User: What surface of the target, a PqqD family protein, does this nanobody cover?

Target sequence: MSKVVDITDKLNFEESPKLVIRGELYTVNDSAEAMLKMMAYFDDQPTAKTVVEVYEILFSEEDRNRINALKLNFQDLTTIIKAAMDLVRGADDDEESPS

Starting nanobody: QVQLQESGGGLVQAGGSLRLSCAASAALDSYYVMGWYRQAPGKERAAAAAALYNGNTAAADSVKGRFTISRDNAKNTVYLQMNSLKPEDTAVYYCAAFDLSELRLKYWGQGTQVTVSS

Co-folded model of the target and the binder:
């Protein structure tokens, strides 16, 4: 008699986190491989080039095209990256009570 | 301020193994990715391995399958197990903490020399 065992509940399936911008979802690459790539690009201090490279690591080309179409300034891009990094570290959003 | 102290470096023959340790003077929480950089003579430093607070890890393609990073949050310690060492692995190895909120390397160790002889 063959035995089939479902181990789904014993596994830790985690989906990549998402940002919401104006109601649209953007997937953040939270893998350790992505973090290693980011560490490879950082020198003594972040530069504008570093921000662009991190942006390219964190988001797929498809999602970057959608974000770029929003025509955001550099400060807004930096804000998106910081929000993405909070998701990567697993920041608890319920600590941010004020709107 | 957090201090990082590496240990475990030294001279080893090609094909051998070493285990590096990095002790942090205080707990580093989920804001930090811990990792190892290395700088070979005459070359720029390169990221070799990273460990997230949740235990996920990665190693650079050049060392994947040979180097394994691990992170013990309870001991504030990060390890780098280096197997099948090659002469091109000769470098100063630096433990580092990358601050996800500030998007920069925040803490560095003094480095430990690894020398792999043929």

Reply: It covers a mostly helical, hydrophobic patch around target Met35, Leu36, Met39, Phe42 and Met85, bordered by charged Glu33 and Arg89. Every structure and outcome here is computed rather than measured. Numbering is sequential along each chain, not by an antibody scheme.

User: Each trial mutates the current lead, the best binder so far. What about p.Gly35Asn in CDR1, where glycine grazes target Met39?

Reply: It is expected to reduce affinity. Asparagine rests against Met39, but binder Val33 and Ala47 lose target Met35 and Ala40, respectively, suggesting that added bulk disturbs nearby packing.

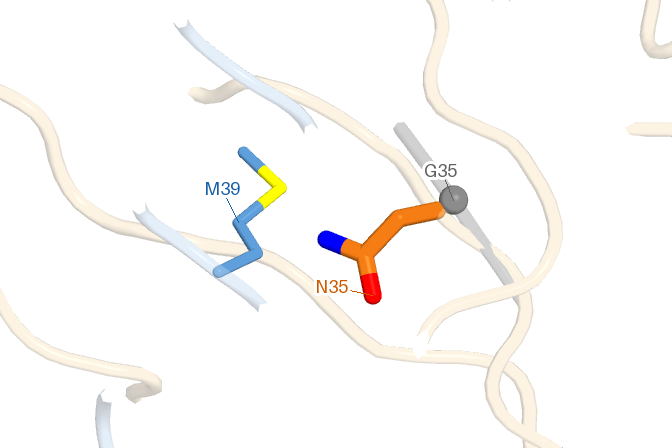
Binder p.Gly35Asn beside target Met39, with the old side chain gray, the new one orange and the target blue. The close-ups each come from a single predicted structure, whose polar contacts are dashed; the text counts only contacts that most of the models share.

User: And p.Leu105Asn in CDR3, where leucine brushes target Phe42?

Reply: This is computed to be favorable and becomes the current lead. Asparagine hydrogen-bonds to the backbone of target Asp43, which also gains a salt bridge with binder Arg45 and packing from binder Trp108. A polar side chain probably suits this acidic loop.

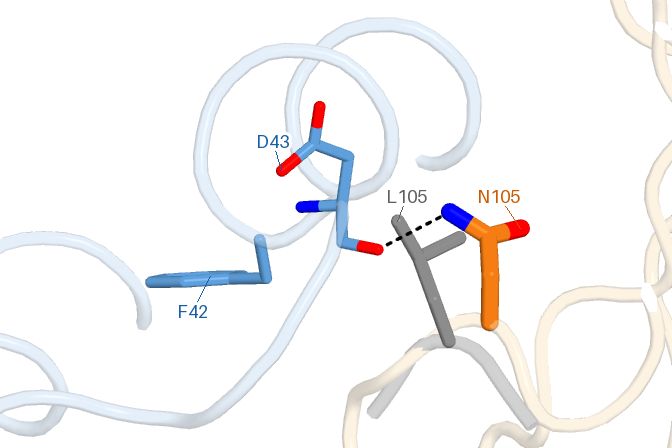
Mutation p.Leu105Asn with target Phe42 and Asp43.

User: What of p.Leu52Ile/p.Ala58Asp/p.Phe98Gln? Leu52 contacts target Ala32 and Met35; Ala58 meets Ala32, Glu33 and Leu36; Phe98 covers Met38, Met39 and Phe42.

Reply: Together they are expected to reduce affinity. The binder shifts, positions 52 and 58 reach only target Leu36, and Gln98 misses Met38. Lost hydrophobic packing may contribute, though no single mutation can be blamed.

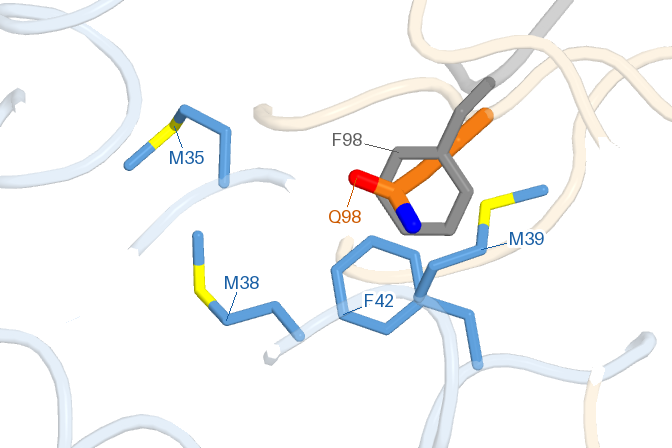
Mutation p.Phe98Gln with target Met35, Met38, Met39 and Phe42.

User: How does p.Ala58Leu fare, in CDR2 against target Ala32, Glu33 and Leu36?

Reply: It is computed to be strongly unfavorable. No reliable binding arrangement emerges, perhaps because leucine cannot fit so close to the helix.

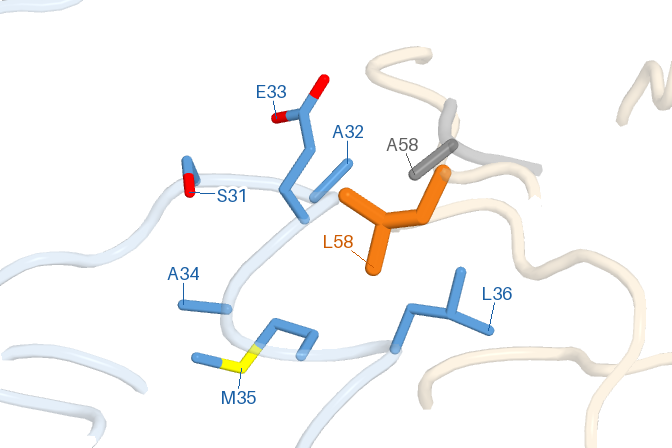
Mutation p.Ala58Leu laid onto the earlier pose, near target Ala32, Glu33 and Leu36.

User: And p.Ser30Pro/p.Ala50Ser/p.Arg104Met? Ser30 grazes target Arg89, Ala50 contacts Leu36 and Met39, and Arg104 skims Phe42, Asp44 and Gln45.

Reply: The combination is computed to be unfavorable. Pro30 has no stable contact, Ser50 hydrogen-bonds to the target's Ala32 backbone, and Met104 meets target Asp44 and Pro46. Binder positions 33 and 50 lose Met39, which may outweigh those gains.

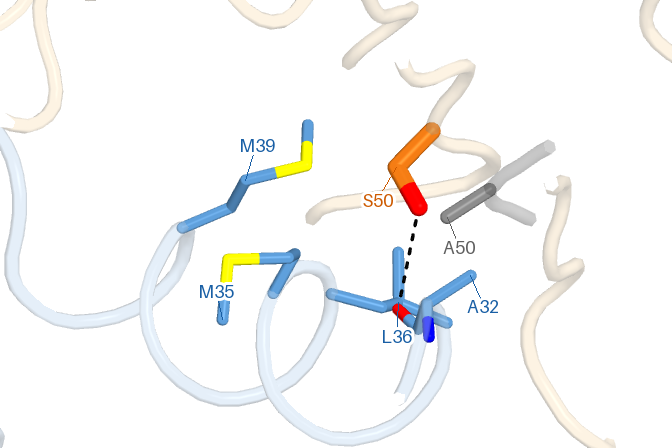
Mutation p.Ala50Ser with target Ala32, Leu36 and Met39.

User: What about p.Asn54Ser in CDR2, where asparagine just reaches target Glu14?

Reply: Predicted affinity is essentially unchanged, so the current lead stays. Serine finds no lasting partner, suggesting that contact matters little.

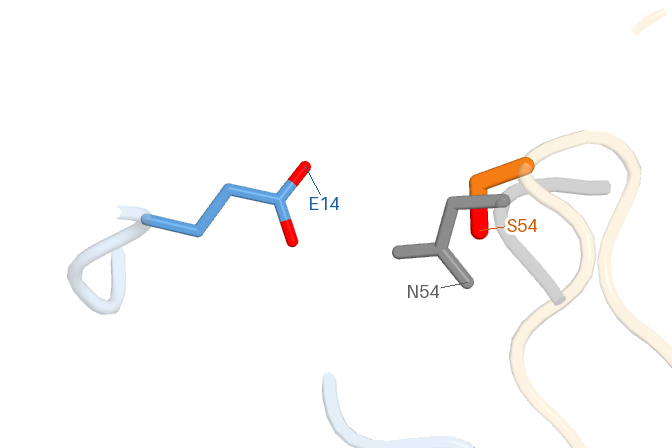
Mutation p.Asn54Ser with target Glu14.

User: And p.Gly35Ala, at the glycine beside target Met39?

Reply: It is expected to reduce affinity. Alanine still only grazes Met39, while binder Ala47 loses that residue and binder Val33 loses target Met35. Even a methyl group seems disruptive here.

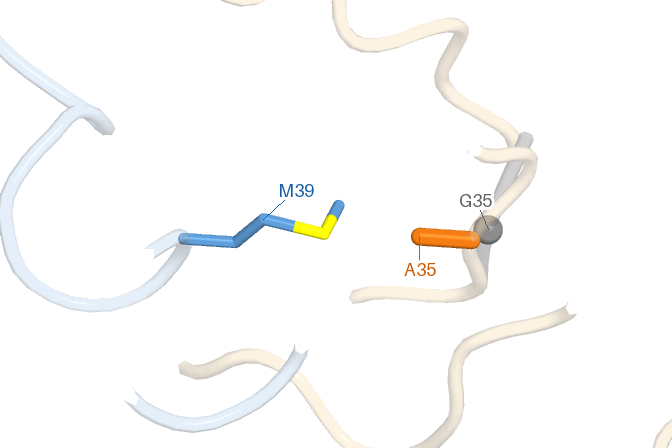
Mutation p.Gly35Ala with target Met39.

User: Consider p.Leu52Phe/p.Asn54Gln/p.Phe98Tyr. Leu52 lies against target Ala32 and Met35, Asn54 near Glu14, and Phe98 against Met38, Met39 and Phe42.

Reply: This trial is computed to be unfavorable. Phe52 contacts target Met35 and Val88, and Gln54 hydrogen-bonds to the target's Gly90 backbone, but Tyr98 keeps only Met39. Thinner central packing and the loss of binder Arg45's salt bridge could explain it.

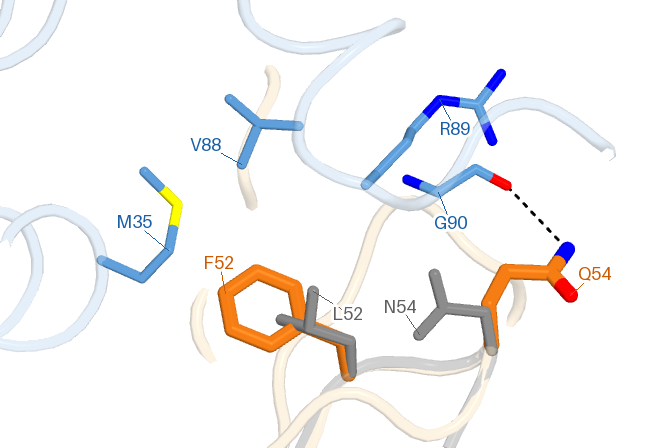
Mutations p.Leu52Phe/p.Asn54Gln near target Met35, Val88 and Gly90, with the old binder laid onto the new pose.

User: What does p.Leu103Ala do in CDR3, where leucine contacts target Met85?

Reply: The mutation is expected to reduce affinity. Alanine meets target Phe42 instead, and binder Asn105 loses its hydrogen bond. Leucine's reach probably helps seat the loop.

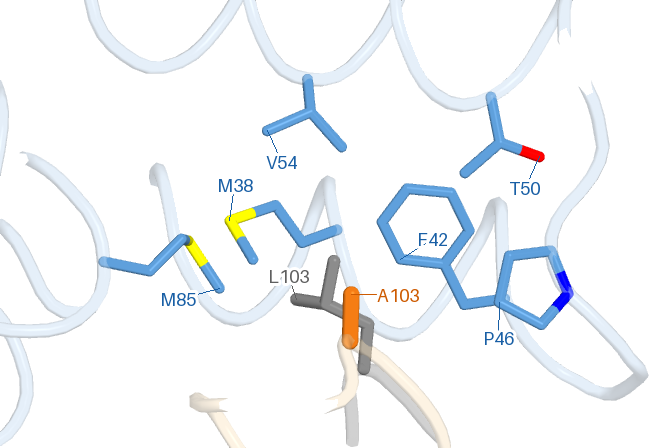
Mutation p.Leu103Ala with target Phe42 and Met85.

User: And p.Leu103Asn, at that same contact with target Met85?

Reply: It too is computed to be unfavorable. Asparagine also trades Met85 for target Phe42, and its amide likely suits these nonpolar surroundings poorly.

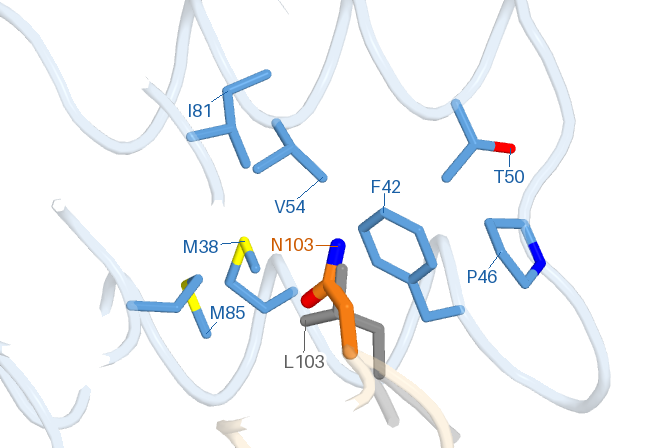
Mutation p.Leu103Asn with target Phe42 and Met85.

User: What about p.Ala58Met/p.Arg104His/p.Asn105His? Ala58 faces target Ala32, Glu33 and Leu36, Arg104 skims the Phe42 loop, and Asn105 bonds to Asp43.

Reply: These are expected to reduce affinity sharply. The binder cannot be placed with confidence. Crowding at position 58 would fit the leucine result, but the histidines may also contribute.

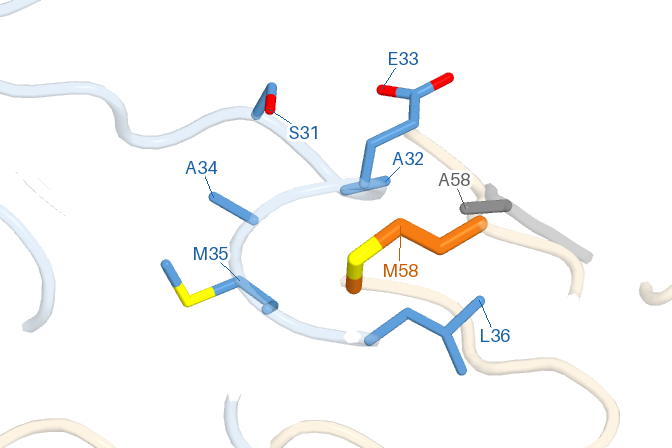
Mutation p.Ala58Met laid onto the earlier pose, near target Ala32, Glu33 and Leu36.

User: And p.Ala59Met in CDR2, where alanine lightly touches target Leu36?

Reply: It is computed to be about neutral and is not kept. Methionine makes the same glancing contact, so its length apparently adds little.

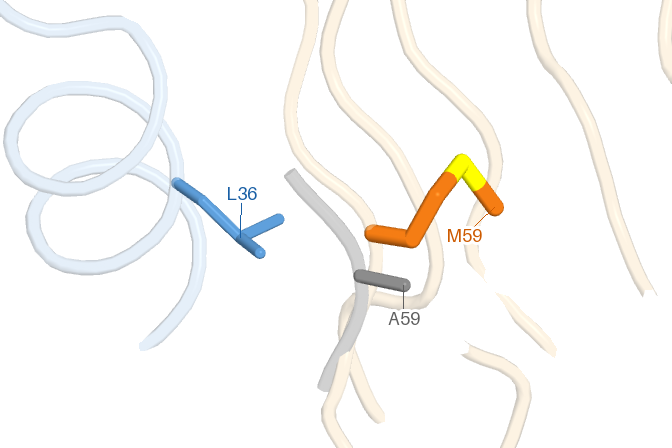
Mutation p.Ala59Met with target Leu36.

User: How about p.Leu100Phe in CDR3, where leucine rests on target Met85 and Arg89?

Reply: That is computed to be strongly unfavorable. The ring adds target Met35 and Met38, but binder Ala47 and Ala50 lose Met39, and binder Asn105 loses its hydrogen bond. It may gain local contacts by unseating the wider interface.

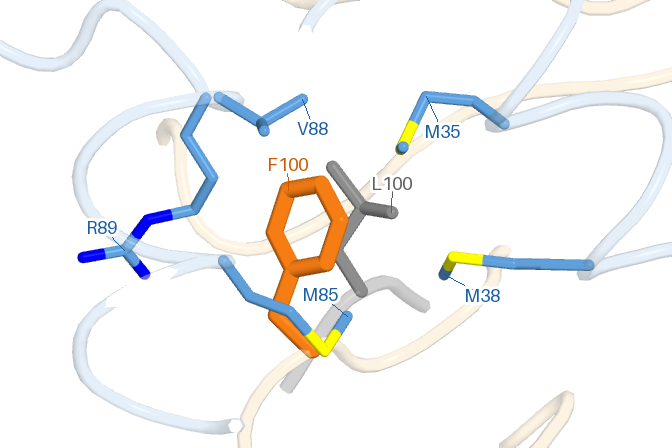
Mutation p.Leu100Phe with target Met35, Met38, Met85 and Arg89.

User: And p.Arg104Pro, where arginine brushes target Phe42, Asp44 and Gln45?

Reply: Proline is expected to reduce affinity. It grazes only Gln45. Binder Asp99 gains a salt bridge to target Arg89, but binder Val33, Tyr37 and Ala47 lose contacts, possibly because proline reshapes CDR3.

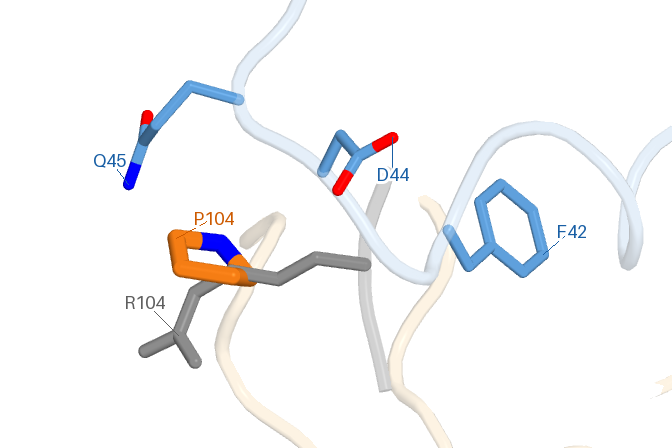
Mutation p.Arg104Pro with target Phe42, Asp44 and Gln45.

User: What of p.Ala58Lys, facing target Ala32, Glu33 and Leu36?

Reply: It is computed to be unfavorable. Lysine keeps the same partners, so the contacts do not explain the result.

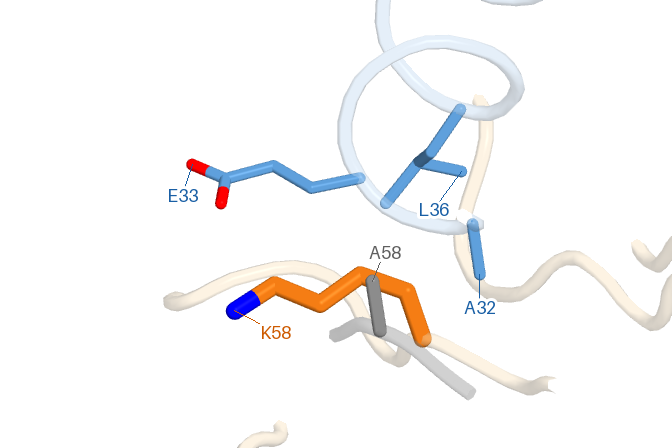
Mutation p.Ala58Lys with target Ala32, Glu33 and Leu36.

User: And p.Gly35Tyr, where glycine just reaches target Met39?

Reply: Tyrosine is expected to reduce affinity greatly. No dependable complex is predicted, consistent with there being little room for any side chain.

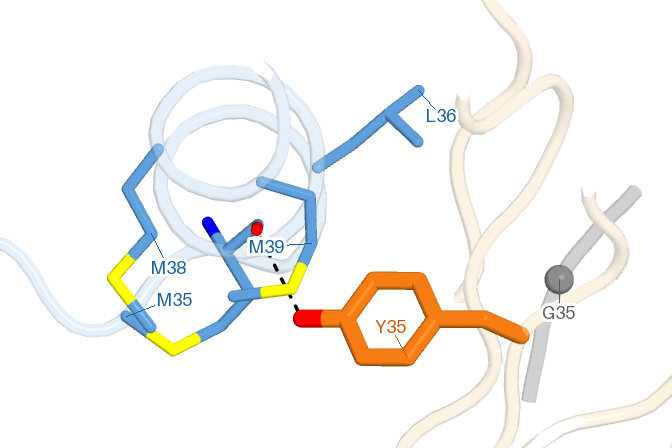
Mutation p.Gly35Tyr with target Met35, Leu36, Met38 and Met39.

User: What about p.Tyr32Phe/p.Ala59Leu/p.Phe98Trp? Tyr32 has no stable partner, Ala59 grazes target Leu36, and Phe98 covers Met38, Met39 and Phe42.

Reply: The set is expected to enhance affinity and becomes the current lead. Trp98 keeps those contacts and adds target Met35 and Met85, while Phe32 and Leu59 gain none. Binder Leu103 reaches target Thr50 and Val54, although binder Arg45 loses its salt bridge. The larger ring plausibly fills the methionine-rich patch, but its effect is not isolated.

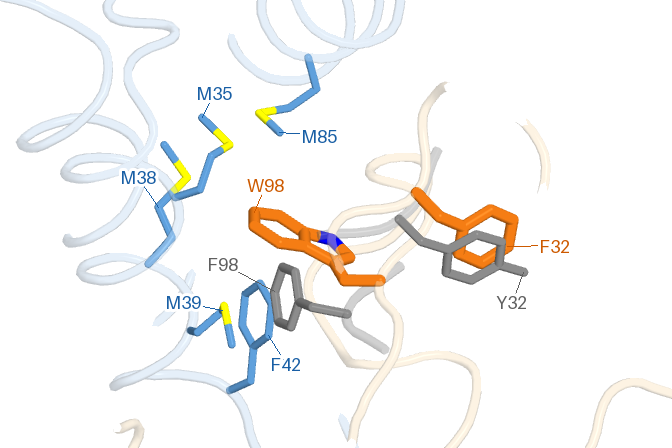
Mutations p.Tyr32Phe/p.Phe98Trp with target Met35, Met38, Met39, Phe42 and Met85.

User: And p.Tyr31Asn/p.Leu52Thr/p.Asp99Ser? Tyr31 and the Asp99 backbone hydrogen-bond to target Arg89, while Leu52 contacts Ala32 and Met35.

Reply: Together they are computed to be unfavorable. Asn31 still touches Arg89, but both hydrogen bonds disappear, and Thr52 keeps only target Ala32. Any of these losses could matter.

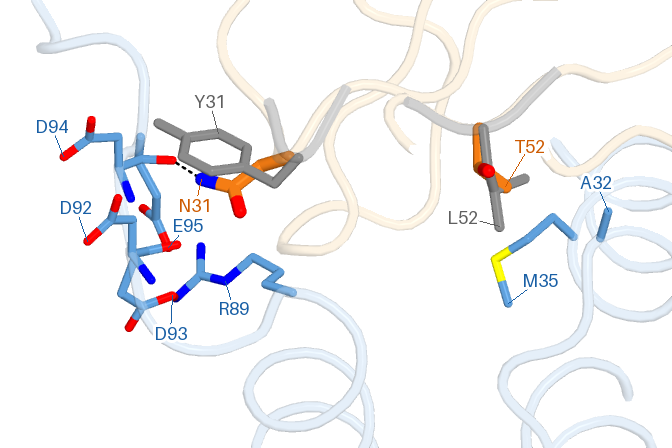
Mutations p.Tyr31Asn/p.Leu52Thr with target Ala32, Met35 and Arg89.

User: How does p.Val33Ile fare in CDR1, where valine skims target Met35 and Met39?

Reply: It is expected to enhance affinity and is kept. Isoleucine settles against Met35, binder Ala47 gains target Ala40, and binder Leu103 gains target Ile81. The extra carbon probably fills a small gap.

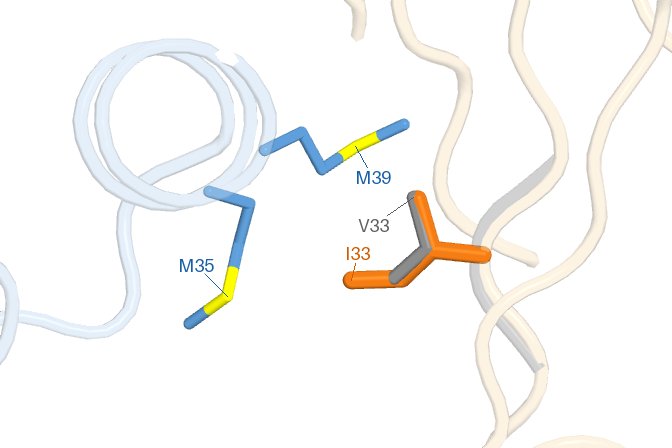
Mutation p.Val33Ile with target Met35 and Met39.

User: Which design is best overall?

Reply: The one carrying p.Tyr32Phe/p.Val33Ile/p.Ala59Leu/p.Phe98Trp/p.Leu105Asn, computed to be far more favorable than the start, with a confidently predicted interface.

Its sequence: QVQLQESGGGLVQAGGSLRLSCAASAALDSYFIMGWYRQAPGKERAAAAAALYNGNTALADSVKGRFTISRDNAKNTVYLQMNSLKPEDTAVYYCAAWDLSELRNKYWGQGTQVTVSS

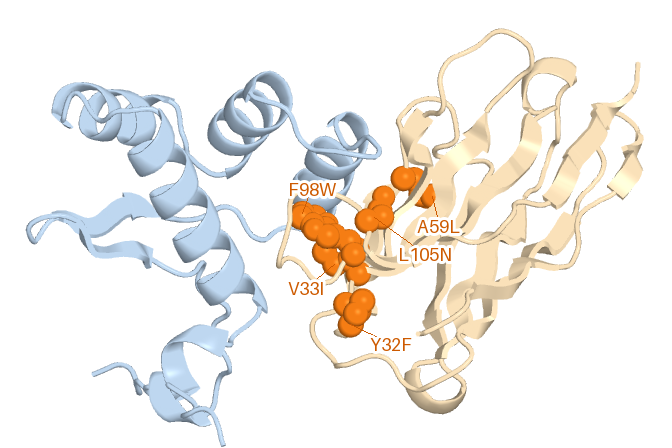
The final complex, with the target pale blue, the binder pale orange and side chains that differ from the start as orange spheres.

User: What does this target want from a binder?

Reply: The predictions favor closely fitted hydrophobic side chains over its methionine-rich surface. Binder Trp98 sits centrally, with Ile33 and Leu52 against target Met35. Binder Leu100 covers target Met85, Val88 and Arg89, while binder Leu103 reaches target Phe42, Val54 and Ile81.

Hydrogen bonds flank this core, from binder Tyr31 and the Asp99 backbone to target Arg89, and from binder Tyr37 to the target's Met39 backbone. Asparagine is favored over leucine at binder position 105, although its bond to target Asp43 is not among the final design's main contacts.

The predictions also favor staying small at binder Gly35 and Ala58, with Ala47 and Ala50 providing further close packing. They disfavor phenylalanine at 100, a short or polar residue at 103, and proline at 104. Added bulk appears useful only where it fills space without dislodging the surrounding interface.